# Fitting an antibody to a HicB-like antitoxin

Our target was a bacterial protein containing a HicB-like antitoxin domain. Its binding site spanned a set of strands, a helical surface and the neighboring loops.

Here is the target sequence: MSKLLKYTVILEKGTSSYGAYVPDLPGCVAVGETKEEVLQLIQEAISFHLEDLQESGQPIPQPTSTSEIVTLSI

The binder was an antibody Fv, and our ranked series of variants began from these heavy and light chains: VH: QVQLVQSGAEVKKPGASVKVSCKAFGYTFTDYMMHWVRQAPGQGLEWVGWIFIILGVTNYAQKFQGRVTMTRDTSISTAYMELSRLRSDDTAVYYCAREDISLYKLDIWGQGTMVTVSS VL: DIQMTQSPSSVSASVGDRVTIACRASESISRRLNWYQQRPGKAPQLLIYAASNLESGVPSRFSGSGSGTDFTLTINSLQPEDFATYYCQQSLHTPLTFGGGTKLEIK

The predicted pose of the binder on its target:
């Protein structure tokens, strides 16, 4: 049975595509041509990485990173 | 053809810094991670760190934290590794190596850059 | 950190021999294990990734096996050009770590 884990994903537009990484899972990254594609790819990468950790008996890193939006008047 | 070409050999005194370049040819530079791996004379391979090229995000081995900086210039498809406060045990060949991020393999390696630290 | 232990540290063998090199991880790494060949004076070259997948262009006499903590690289019918040092490397956790190497010497 699946459990809901919520990892923060940092998504940035690069020169000609999008990159994503997961602060709590170092090395878990994805590149895609669109925002939608990279979000799908990073979700798959997370799943694959967590499966590898589970198969190895390694502890699953718990999400500790968050993001906040700070609004400034300038 | 796909290849990585590194800058030439360096001779440095203790306390100096060195910056090694790694120019990529024949592939989309921003689609990959770049690793740096070193090898002291007669010794095995030691991982220094990686840079995720598209975003510039880095991860360094603990022993190099505070002394190594990895950067890239996507306009010329070039990655850099700078190592500061050099000491004699930093004498090694330094390799850049491309990671295929979907397969977790270092499939293309640069030719290596010899860095010699001596007084 | 995950330590990778290779054995033997060196091996002498003849052309045509079957050679097996072992690699042990200090904790399970699933199949996240790569093998590299390094000829004298040259950069490492990828041979095997994900424990058993042969990299394109690598001769079929090379094979890899294992999962968890114990892995092997096998060379069937050793050739003169196989004189080199072989490294295993885990790709599950940073810092990435390599085995100490196995030097293959041709008798």
């Amino acid at each position: 049975m699946s459990k809901l884990l919520k990892y923060t994903v940092i998504l940035e537009k690069g020169t000609s595509s999008y990159g994503a990484y997961v602060p709590d899972l170092p090395g878990c990254v994805a590149v895609g041509e669109t925002k939608e594609e990279v979000l799908q790819l990073i979700q798959e990468a997370i799943s694959f990485h967590l499966e590898d950790l589970q198969e190895s008996g390694q502890p699953i890193p718990q999400p500790t990173s968050t993001s906040e939006i700070v609004t400034l008047s300038i | 053809q796909v290849q990585l070409v590194q800058s030439g050999a360096e001779v440095k005194k203790p306390g100096a810094s060195v910056k090694v370049s790694c120019k990529a040819f024949g592939y989309t530079f921003t689609d990959y991670m770049m690793h740096w791996v070193r090898q002291a004379p007669g010794q095995g391979l030691e991982w220094v760190g990686w840079i995720f090229i598209i975003l510039g995000v880095t991860n360094y081995a603990q022993k190099f934290q505070g002394r190594v900086t990895m950067t890239r210039d996507t306009s010329i498809s070039t990655a850099y590794m700078e190592l500061s406060r050099l000491r004699s045990d930093d004498t090694a060949v330094y390799y850049c190596a491309r990671e295929d991020i979907s397969l977790y393999k270092l499939d293309i390696w640069g030719q290596g850059t010899m860095v010699t630290v001596s007084s | 950190d995950i330590q990778m232990t290779q054995s033997p540290s060196s091996v002498s063998a003849s052309v045509g021999d079957r050679v097996t090199i072992a690699c042990r991880a200090s904790e399970s790494i699933s199949r996240r294990l790569n093998w590299y060949q390094q000829r004298p004076g040259k950069a490492p070259q990828l041979l095997i990734y994900a424990a058993s997948n042969l990299e394109s262009g690598v001769p079929s006499r090379f094979s890899g096996s294992g999962s968890g903590t114990d892995f092997t690289l096998t060379i069937n019918s050793l050739q003169p050009e196989d004189f080199a040092t072989y490294y295993c490397q885990q790709s599950l956790h940073t810092p990435l770590t390599f085995g100490g190497g196995t030097k293959l010497e041709i008798k």

Residues are numbered sequentially along each chain, without an antibody numbering scheme. Nothing was measured at the bench; every structure and every effect on binding was a model's prediction. Each trial was built on the best design so far, the current lead, and compared with it. At the outset, the model could not place the antibody reliably on the target.

## 1. Heavy Leu55His

We began with heavy Leu55His, in the binding loop CDR-H2, and it came out behind the starting design in the prediction. A hydrophobic side chain became a more polar ring, but neither design had a trustworthy placement, so contacts could not explain the difference.

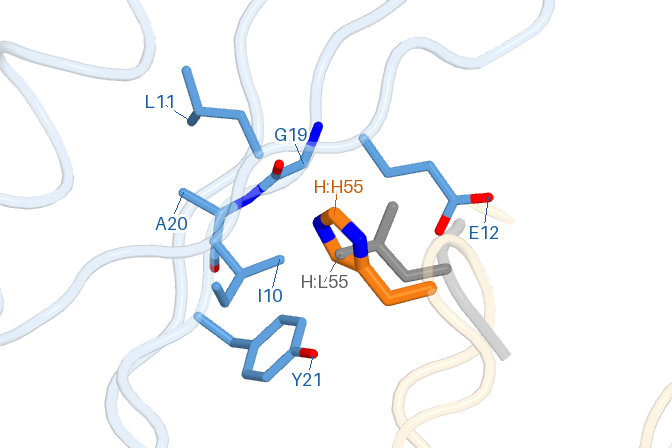
Heavy Leu55His is shown with the old side chain in gray, the new one in orange, and target residues including Glu12, Gly19 and Tyr21 in blue. Dashes in these pictures mark polar contacts in a single prediction; the text counts only contacts that most of the models share.

## 2. Heavy Phe52Arg

Heavy Phe52Arg, in the same loop, also finished behind. Trading an aromatic ring for a flexible, charged side chain may have removed useful hydrophobic surface, though the binding geometry remained too uncertain to tell. The starting design stayed.

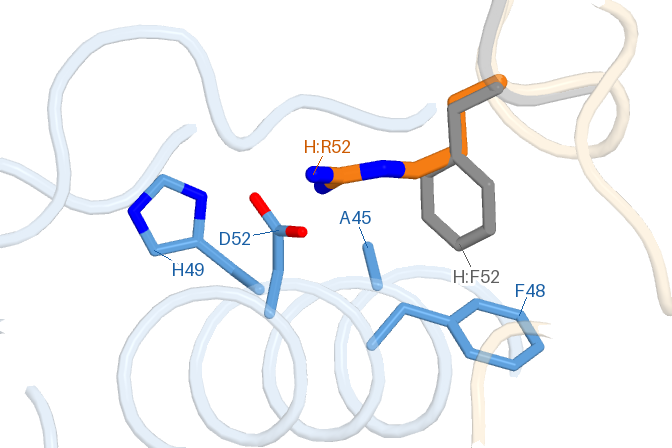
Heavy Phe52Arg appears near target Ala45, Phe48, His49 and Asp52, with the old binder laid onto the new pose.

## 3. Light His93Leu

With light His93Leu, in CDR-L3, the design came out far ahead in the prediction. The antibody now had a well-defined placement, with the leucine resting against target Gln58. Perhaps a compact, nonpolar side chain suited the carbon stem of that glutamine better than histidine did. This variant became the current lead.

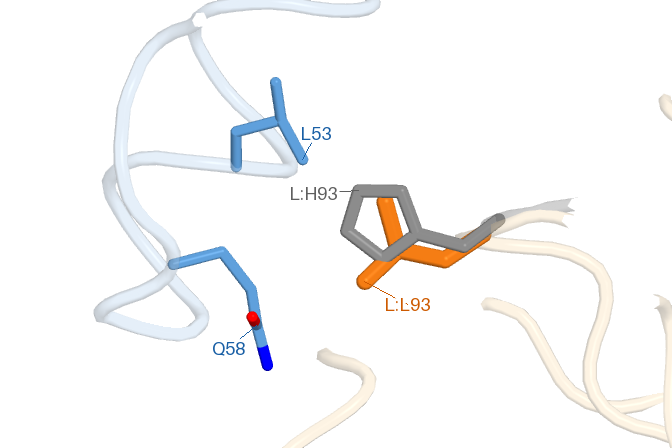
Light His93Leu is shown beside target Leu53 and Gln58.

## 4. Light Leu33Phe

Next came light Leu33Phe, in CDR-L1, which finished about level with the current lead. Neither the leucine nor the larger phenylalanine touched the target consistently, which fitted the lack of effect. The replacement was not kept.

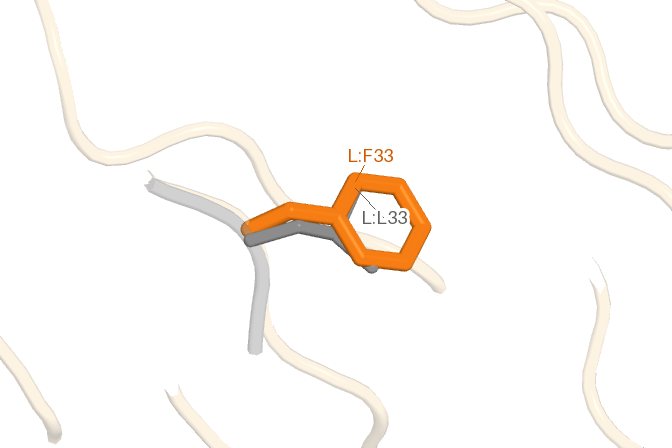
Light Leu33Phe is shown with no target residue close enough to draw.

## 5. Heavy Ile101Met + light Arg32Tyr

The prediction put heavy Ile101Met + light Arg32Tyr far behind. In the current lead, heavy Ile101 of CDR-H3 lay against target Val29 and Ala30, while light Arg32 of CDR-L1 formed a hydrogen bond to target His49 and a salt bridge with Asp52. The variant had no reliable placement. Losing the branched shape, the positive charge or both could have been responsible.

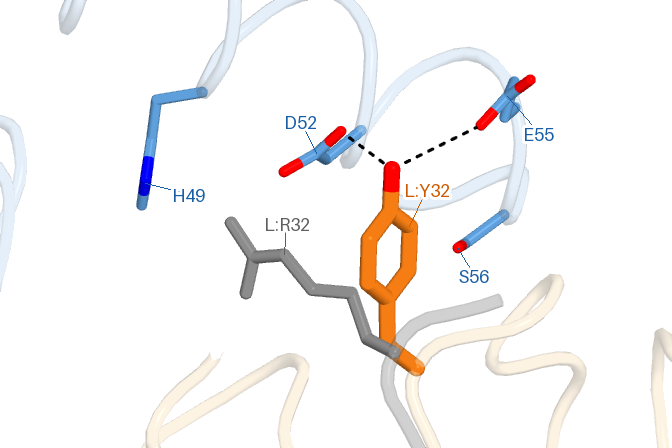
Light Arg32Tyr appears with target His49, Asp52, Glu55 and Ser56.

## 6. Heavy Leu55Asp

Heavy Leu55Asp came out far behind. The leucine had covered target Glu12, Gly19, Ala20 and Tyr21 on the strands; with aspartate, the model no longer settled on a complex. Burying a negative charge near Glu12 would probably be costly. Together with the histidine result, this suggested a preference for a nonpolar side chain here.

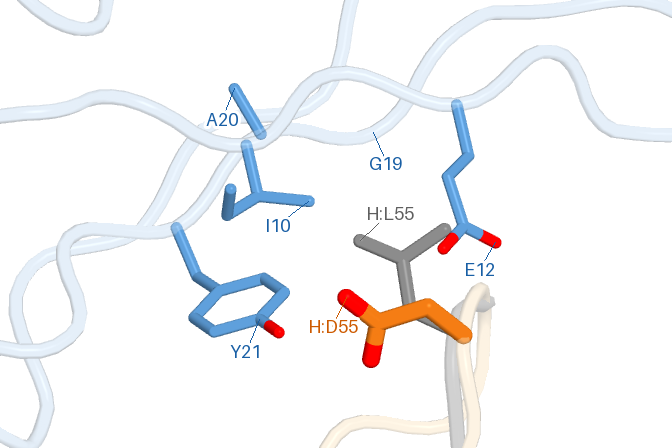
Heavy Leu55Asp is laid onto the earlier design's pose, near target Glu12, Gly19, Ala20 and Tyr21.

## 7. Heavy Tyr104Ile + light Leu93Tyr

For heavy Tyr104Ile + light Leu93Tyr, the predicted result was a long way behind the current lead. Heavy Tyr104, in CDR-H3, had leaned on target Phe48, and light Leu93 on target Gln58. Afterwards, the antibody's position was uncertain. One replacement removed an aromatic pairing and the other added bulk and a hydroxyl, but their effects could not be separated.

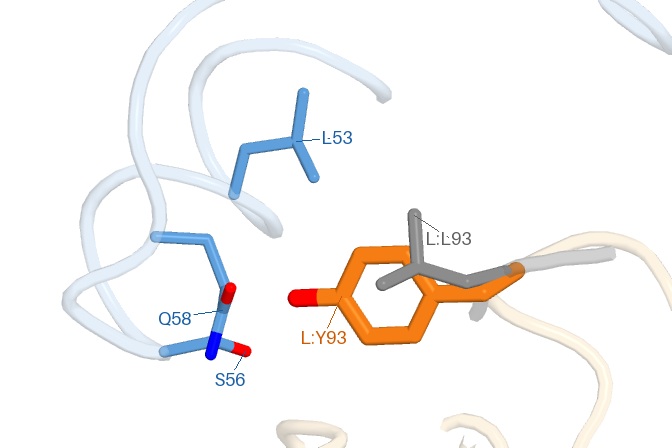
Light Leu93Tyr is shown with target Leu53, Ser56 and Gln58.

## 8. Light Leu93Phe

Light Leu93Phe fell behind in the prediction. The phenylalanine kept leucine's contact with target Gln58 and also reached Leu53, so the contacts alone did not explain the setback. A rigid ring may have fitted this spot less comfortably, as the starting histidine had also hinted. Leucine stayed.

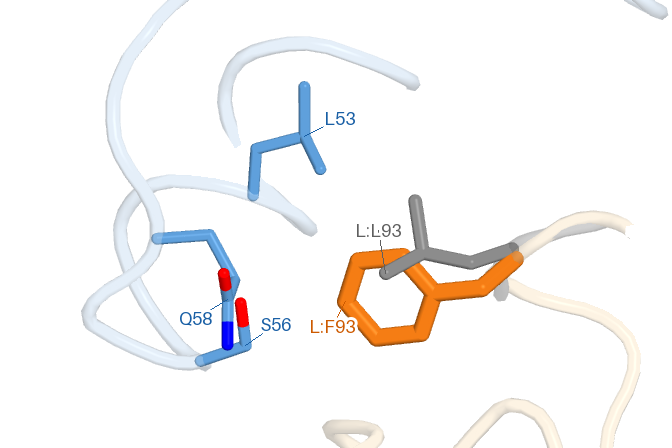
Light Leu93Phe appears beside target Leu53, Ser56 and Gln58.

## 9. Light Arg32Met

The variant carrying light Arg32Met came out behind. Methionine still lay against target Asp52, but it could form neither arginine's salt bridge there nor its hydrogen bond to His49. Elsewhere, heavy Ile54 gained contact with target Gly14, while heavy Ile101 lost target Ala30. The likeliest reading was that a long side chain could not substitute for arginine's charged tip.

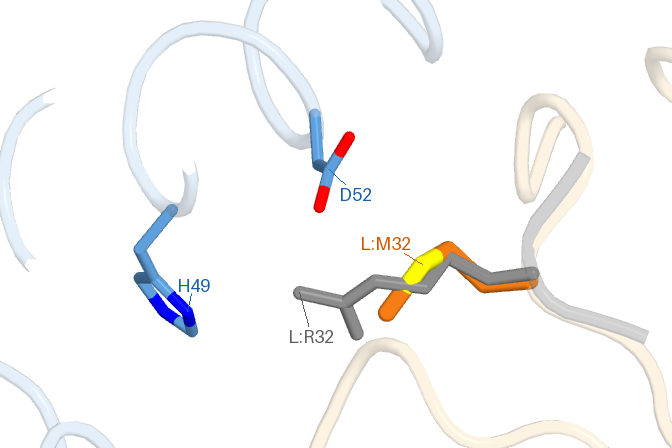
Light Arg32Met is shown with target His49 and Asp52.

## 10. Light Leu92Tyr

Light Leu92Tyr, in CDR-L3, landed far behind in the prediction. Leucine had nestled against Asp52 and Leu53 on the target's helix, whereas the tyrosine variant could not be placed with confidence. There may have been too little room for a long, rigid ring with a polar end.

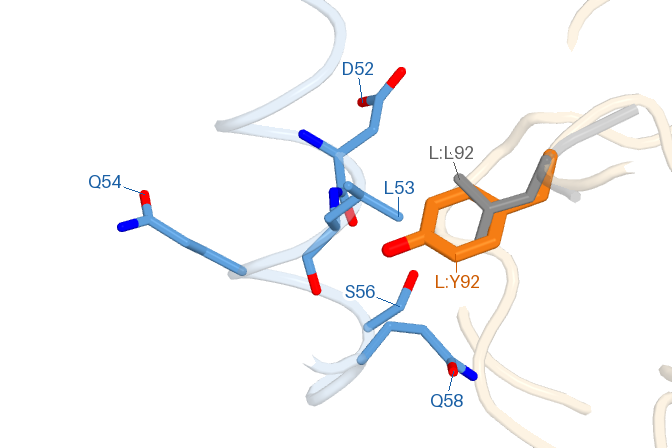
Light Leu92Tyr is overlaid on the earlier design's pose, near target Asp52, Leu53, Ser56 and Gln58.

## 11. Light Thr94Tyr

Further along that loop, light Thr94Tyr came out ahead. Threonine had made no lasting contact with the target, but tyrosine reached its loop at Pro26 and Gly27. Aromatic rings often sit well against proline and the exposed backbone of glycine, which plausibly explained the predicted gain. The replacement joined light His93Leu in the current lead.

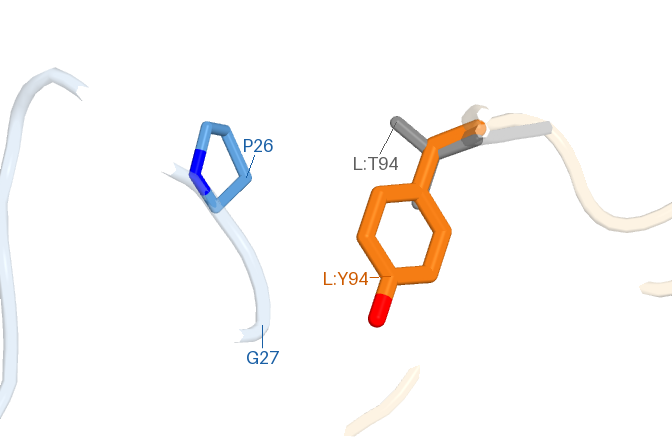
Light Thr94Tyr appears beside target Pro26 and Gly27.

## 12. Light Arg32Trp

The model ranked light Arg32Trp far behind. Tryptophan still touched target Asp52, but the salt bridge and the hydrogen bond to His49 disappeared. A new backbone hydrogen bond between light Ser28 and target Gln58 did not make up the difference. As with methionine, the lost polar interactions probably mattered, and the bulky ring may have added a cost.

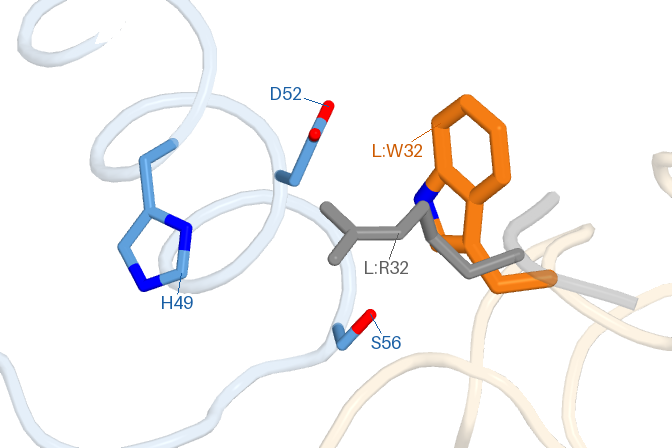
Light Arg32Trp is shown near target His49, Asp52 and Ser56.

## 13. Heavy Ser102Arg + light Leu33Phe

Together, heavy Ser102Arg + light Leu33Phe came out ahead in the prediction, and both were carried forward. Heavy Ser102, in CDR-H3, had only grazed target Phe48. Its arginine successor had no persistent target contact, nor did either residue at light 33, so contacts left the gain unexplained.

Light Leu33Phe alone had been neutral in an earlier lead, which pointed toward the arginine or the combination. Longer-range attraction to the acidic target was one possibility, but the arginine was never tried alone.

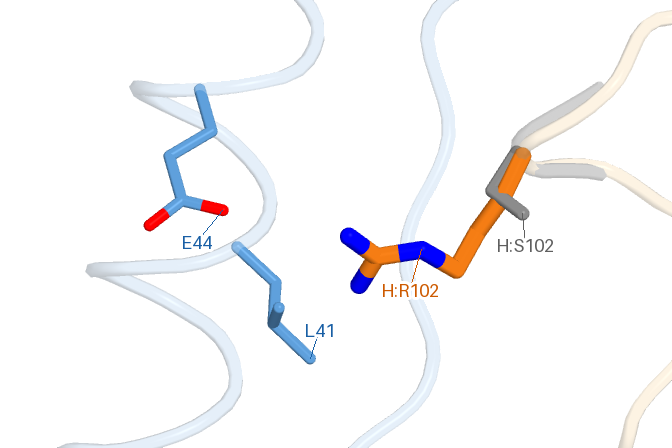
Heavy Ser102Arg appears with target Leu41 and Glu44.

## 14. Light Leu92Met

Light Leu92Met ended up behind the current lead. Like leucine, methionine rested on target Asp52 and Leu53. However, heavy Ile54 lost contact with target Gly14, and light Ser30 lost its backbone hydrogen bond to target Ser56. Considering the tyrosine result too, leucine's compact, branched shape may have helped seat the wider interface.

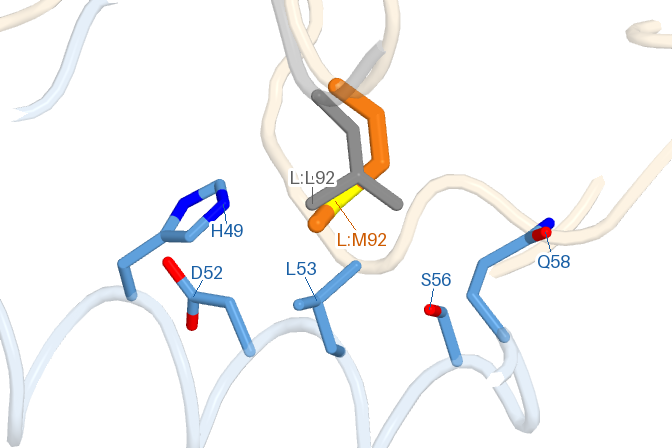
Light Leu92Met is shown among target His49, Asp52, Leu53, Ser56 and Gln58.

## 15. Heavy Asp31Ser

Heavy Asp31Ser, in CDR-H1, left the prediction essentially unchanged. Aspartate and serine each just brushed target Val31, so the negative charge seemed to matter little at this edge of the interface. The current lead kept its aspartate.

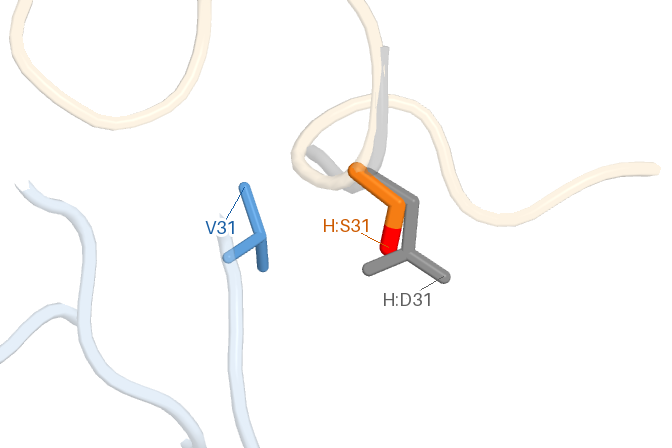
Heavy Asp31Ser appears next to target Val31.

## 16. Light Tyr94Thr

Light Tyr94Thr restored the starting residue and came out behind. The tyrosine's contacts with target Pro26 and Gly27 vanished, and threonine offered nothing steady in return. This reversal supported the idea that reaching the target's loop was useful, and tyrosine stayed.

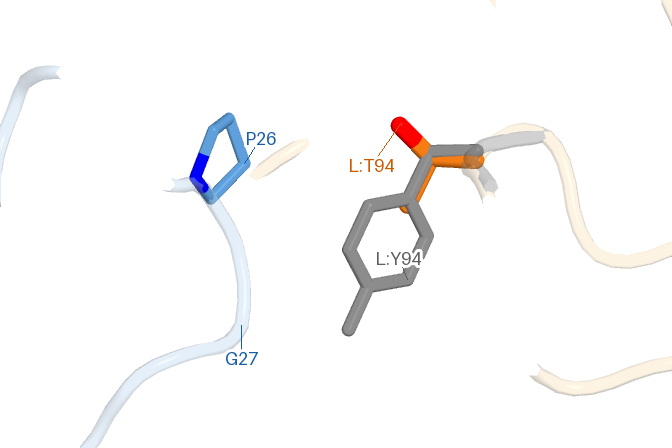
Light Tyr94Thr is shown with target Pro26 and Gly27.

## 17. Heavy Ile54Val

In CDR-H2, heavy Ile54Val ran roughly even with the current lead and was not adopted. Isoleucine had lain across target Gly14, Ser17, Tyr18, Gly19 and Val31; the shorter valine lost Tyr18 and only skimmed the others. Heavy Trp50 also lost target Pro26, and light Ser30 its backbone hydrogen bond to target Ser56. The contacts did not explain why this looser fit was tolerated.

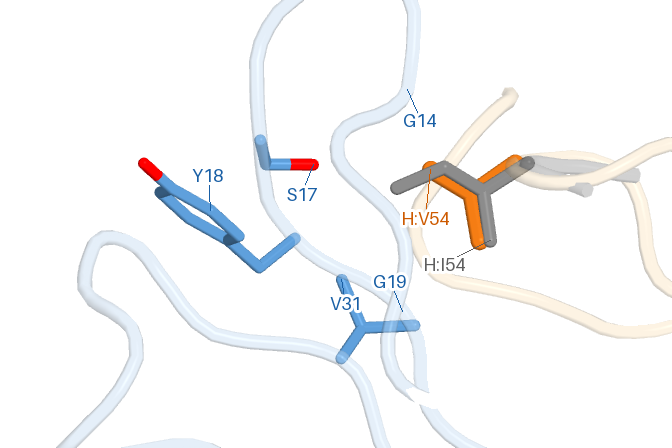
Heavy Ile54Val appears among target Gly14, Ser17, Tyr18, Gly19 and Val31.

## 18. Heavy Phe52Trp

With heavy Phe52Trp, the design came out far behind in the prediction. Phenylalanine had sat against target Gly19, Val29 and Val31. Tryptophan exchanged the Gly19 contact for Ala30 and formed a hydrogen bond to the backbone of Ala20. Heavy Asp31 gained firmer contact with target Val31, but heavy Ile54 lost both Gly14 and Val31. The larger ring may have made its own contacts at its neighbor's expense.

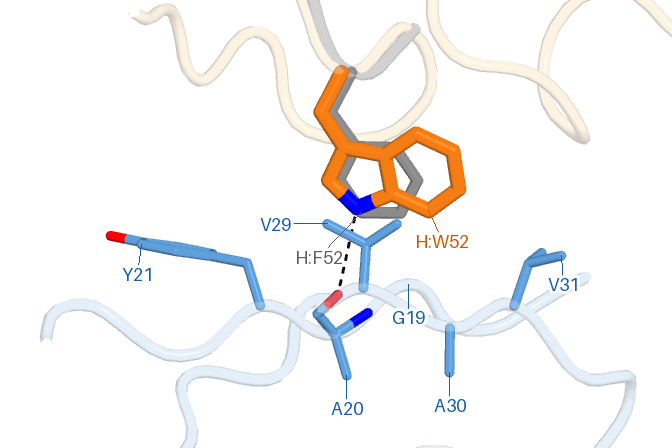
Heavy Phe52Trp is shown with target Gly19, Ala20, Val29, Ala30 and Val31.

## The resulting design

The best design overall was the lead from trial 13, carrying heavy Ser102Arg and light Leu33Phe + His93Leu + Thr94Tyr. It came out far ahead of the start, with a confidently modelled interface.

Here are its chains: VH: QVQLVQSGAEVKKPGASVKVSCKAFGYTFTDYMMHWVRQAPGQGLEWVGWIFIILGVTNYAQKFQGRVTMTRDTSISTAYMELSRLRSDDTAVYYCAREDIRLYKLDIWGQGTMVTVSS VL: DIQMTQSPSSVSASVGDRVTIACRASESISRRFNWYQQRPGKAPQLLIYAASNLESGVPSRFSGSGSGTDFTLTINSLQPEDFATYYCQQSLLYPLTFGGGTKLEIK

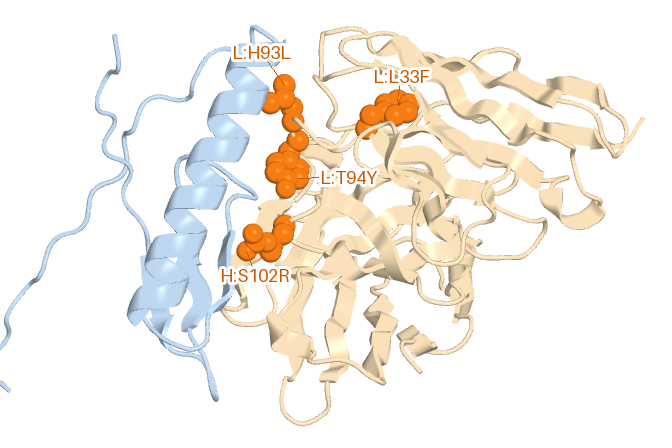
The whole final complex shows the target in pale blue and the binder in pale orange, with side chains that differ from the start as orange spheres.

## What this target wanted from a binder

Over the target's strands, the predictions favored hydrophobic heavy-chain residues. Heavy Phe52 covered target Gly19, Val29 and Val31, and heavy Leu55 covered target Glu12, Gly19 and Tyr21, while heavy 54 accepted either isoleucine or valine. Heavy Met33, Trp50, Val57 and Ile101 completed this surface, though none was varied alone.

At the helix, the predictions favored arginine at light 32, pairing with target Asp52 and His49, and leucine at light 92. Nearby, they preferred leucine at light 93 against target Gln58, and tyrosine at light 94 against target Pro26 and Gly27. Light Glu27, Ser28 and Ser30, all untested, formed a polar rim along target Glu55, Ser56 and Gln58. Heavy Arg102 with light Phe33 was also favored, without steady target contact.

The choices to avoid, by these predictions, were polar or charged residues at heavy 55, arginine or tryptophan at heavy 52, uncharged replacements at light 32, methionine at light 92, and rings at light 92 or 93. An added ring was favored where it reached a new patch of target, while already engaged positions generally did best with the shape and charge they had.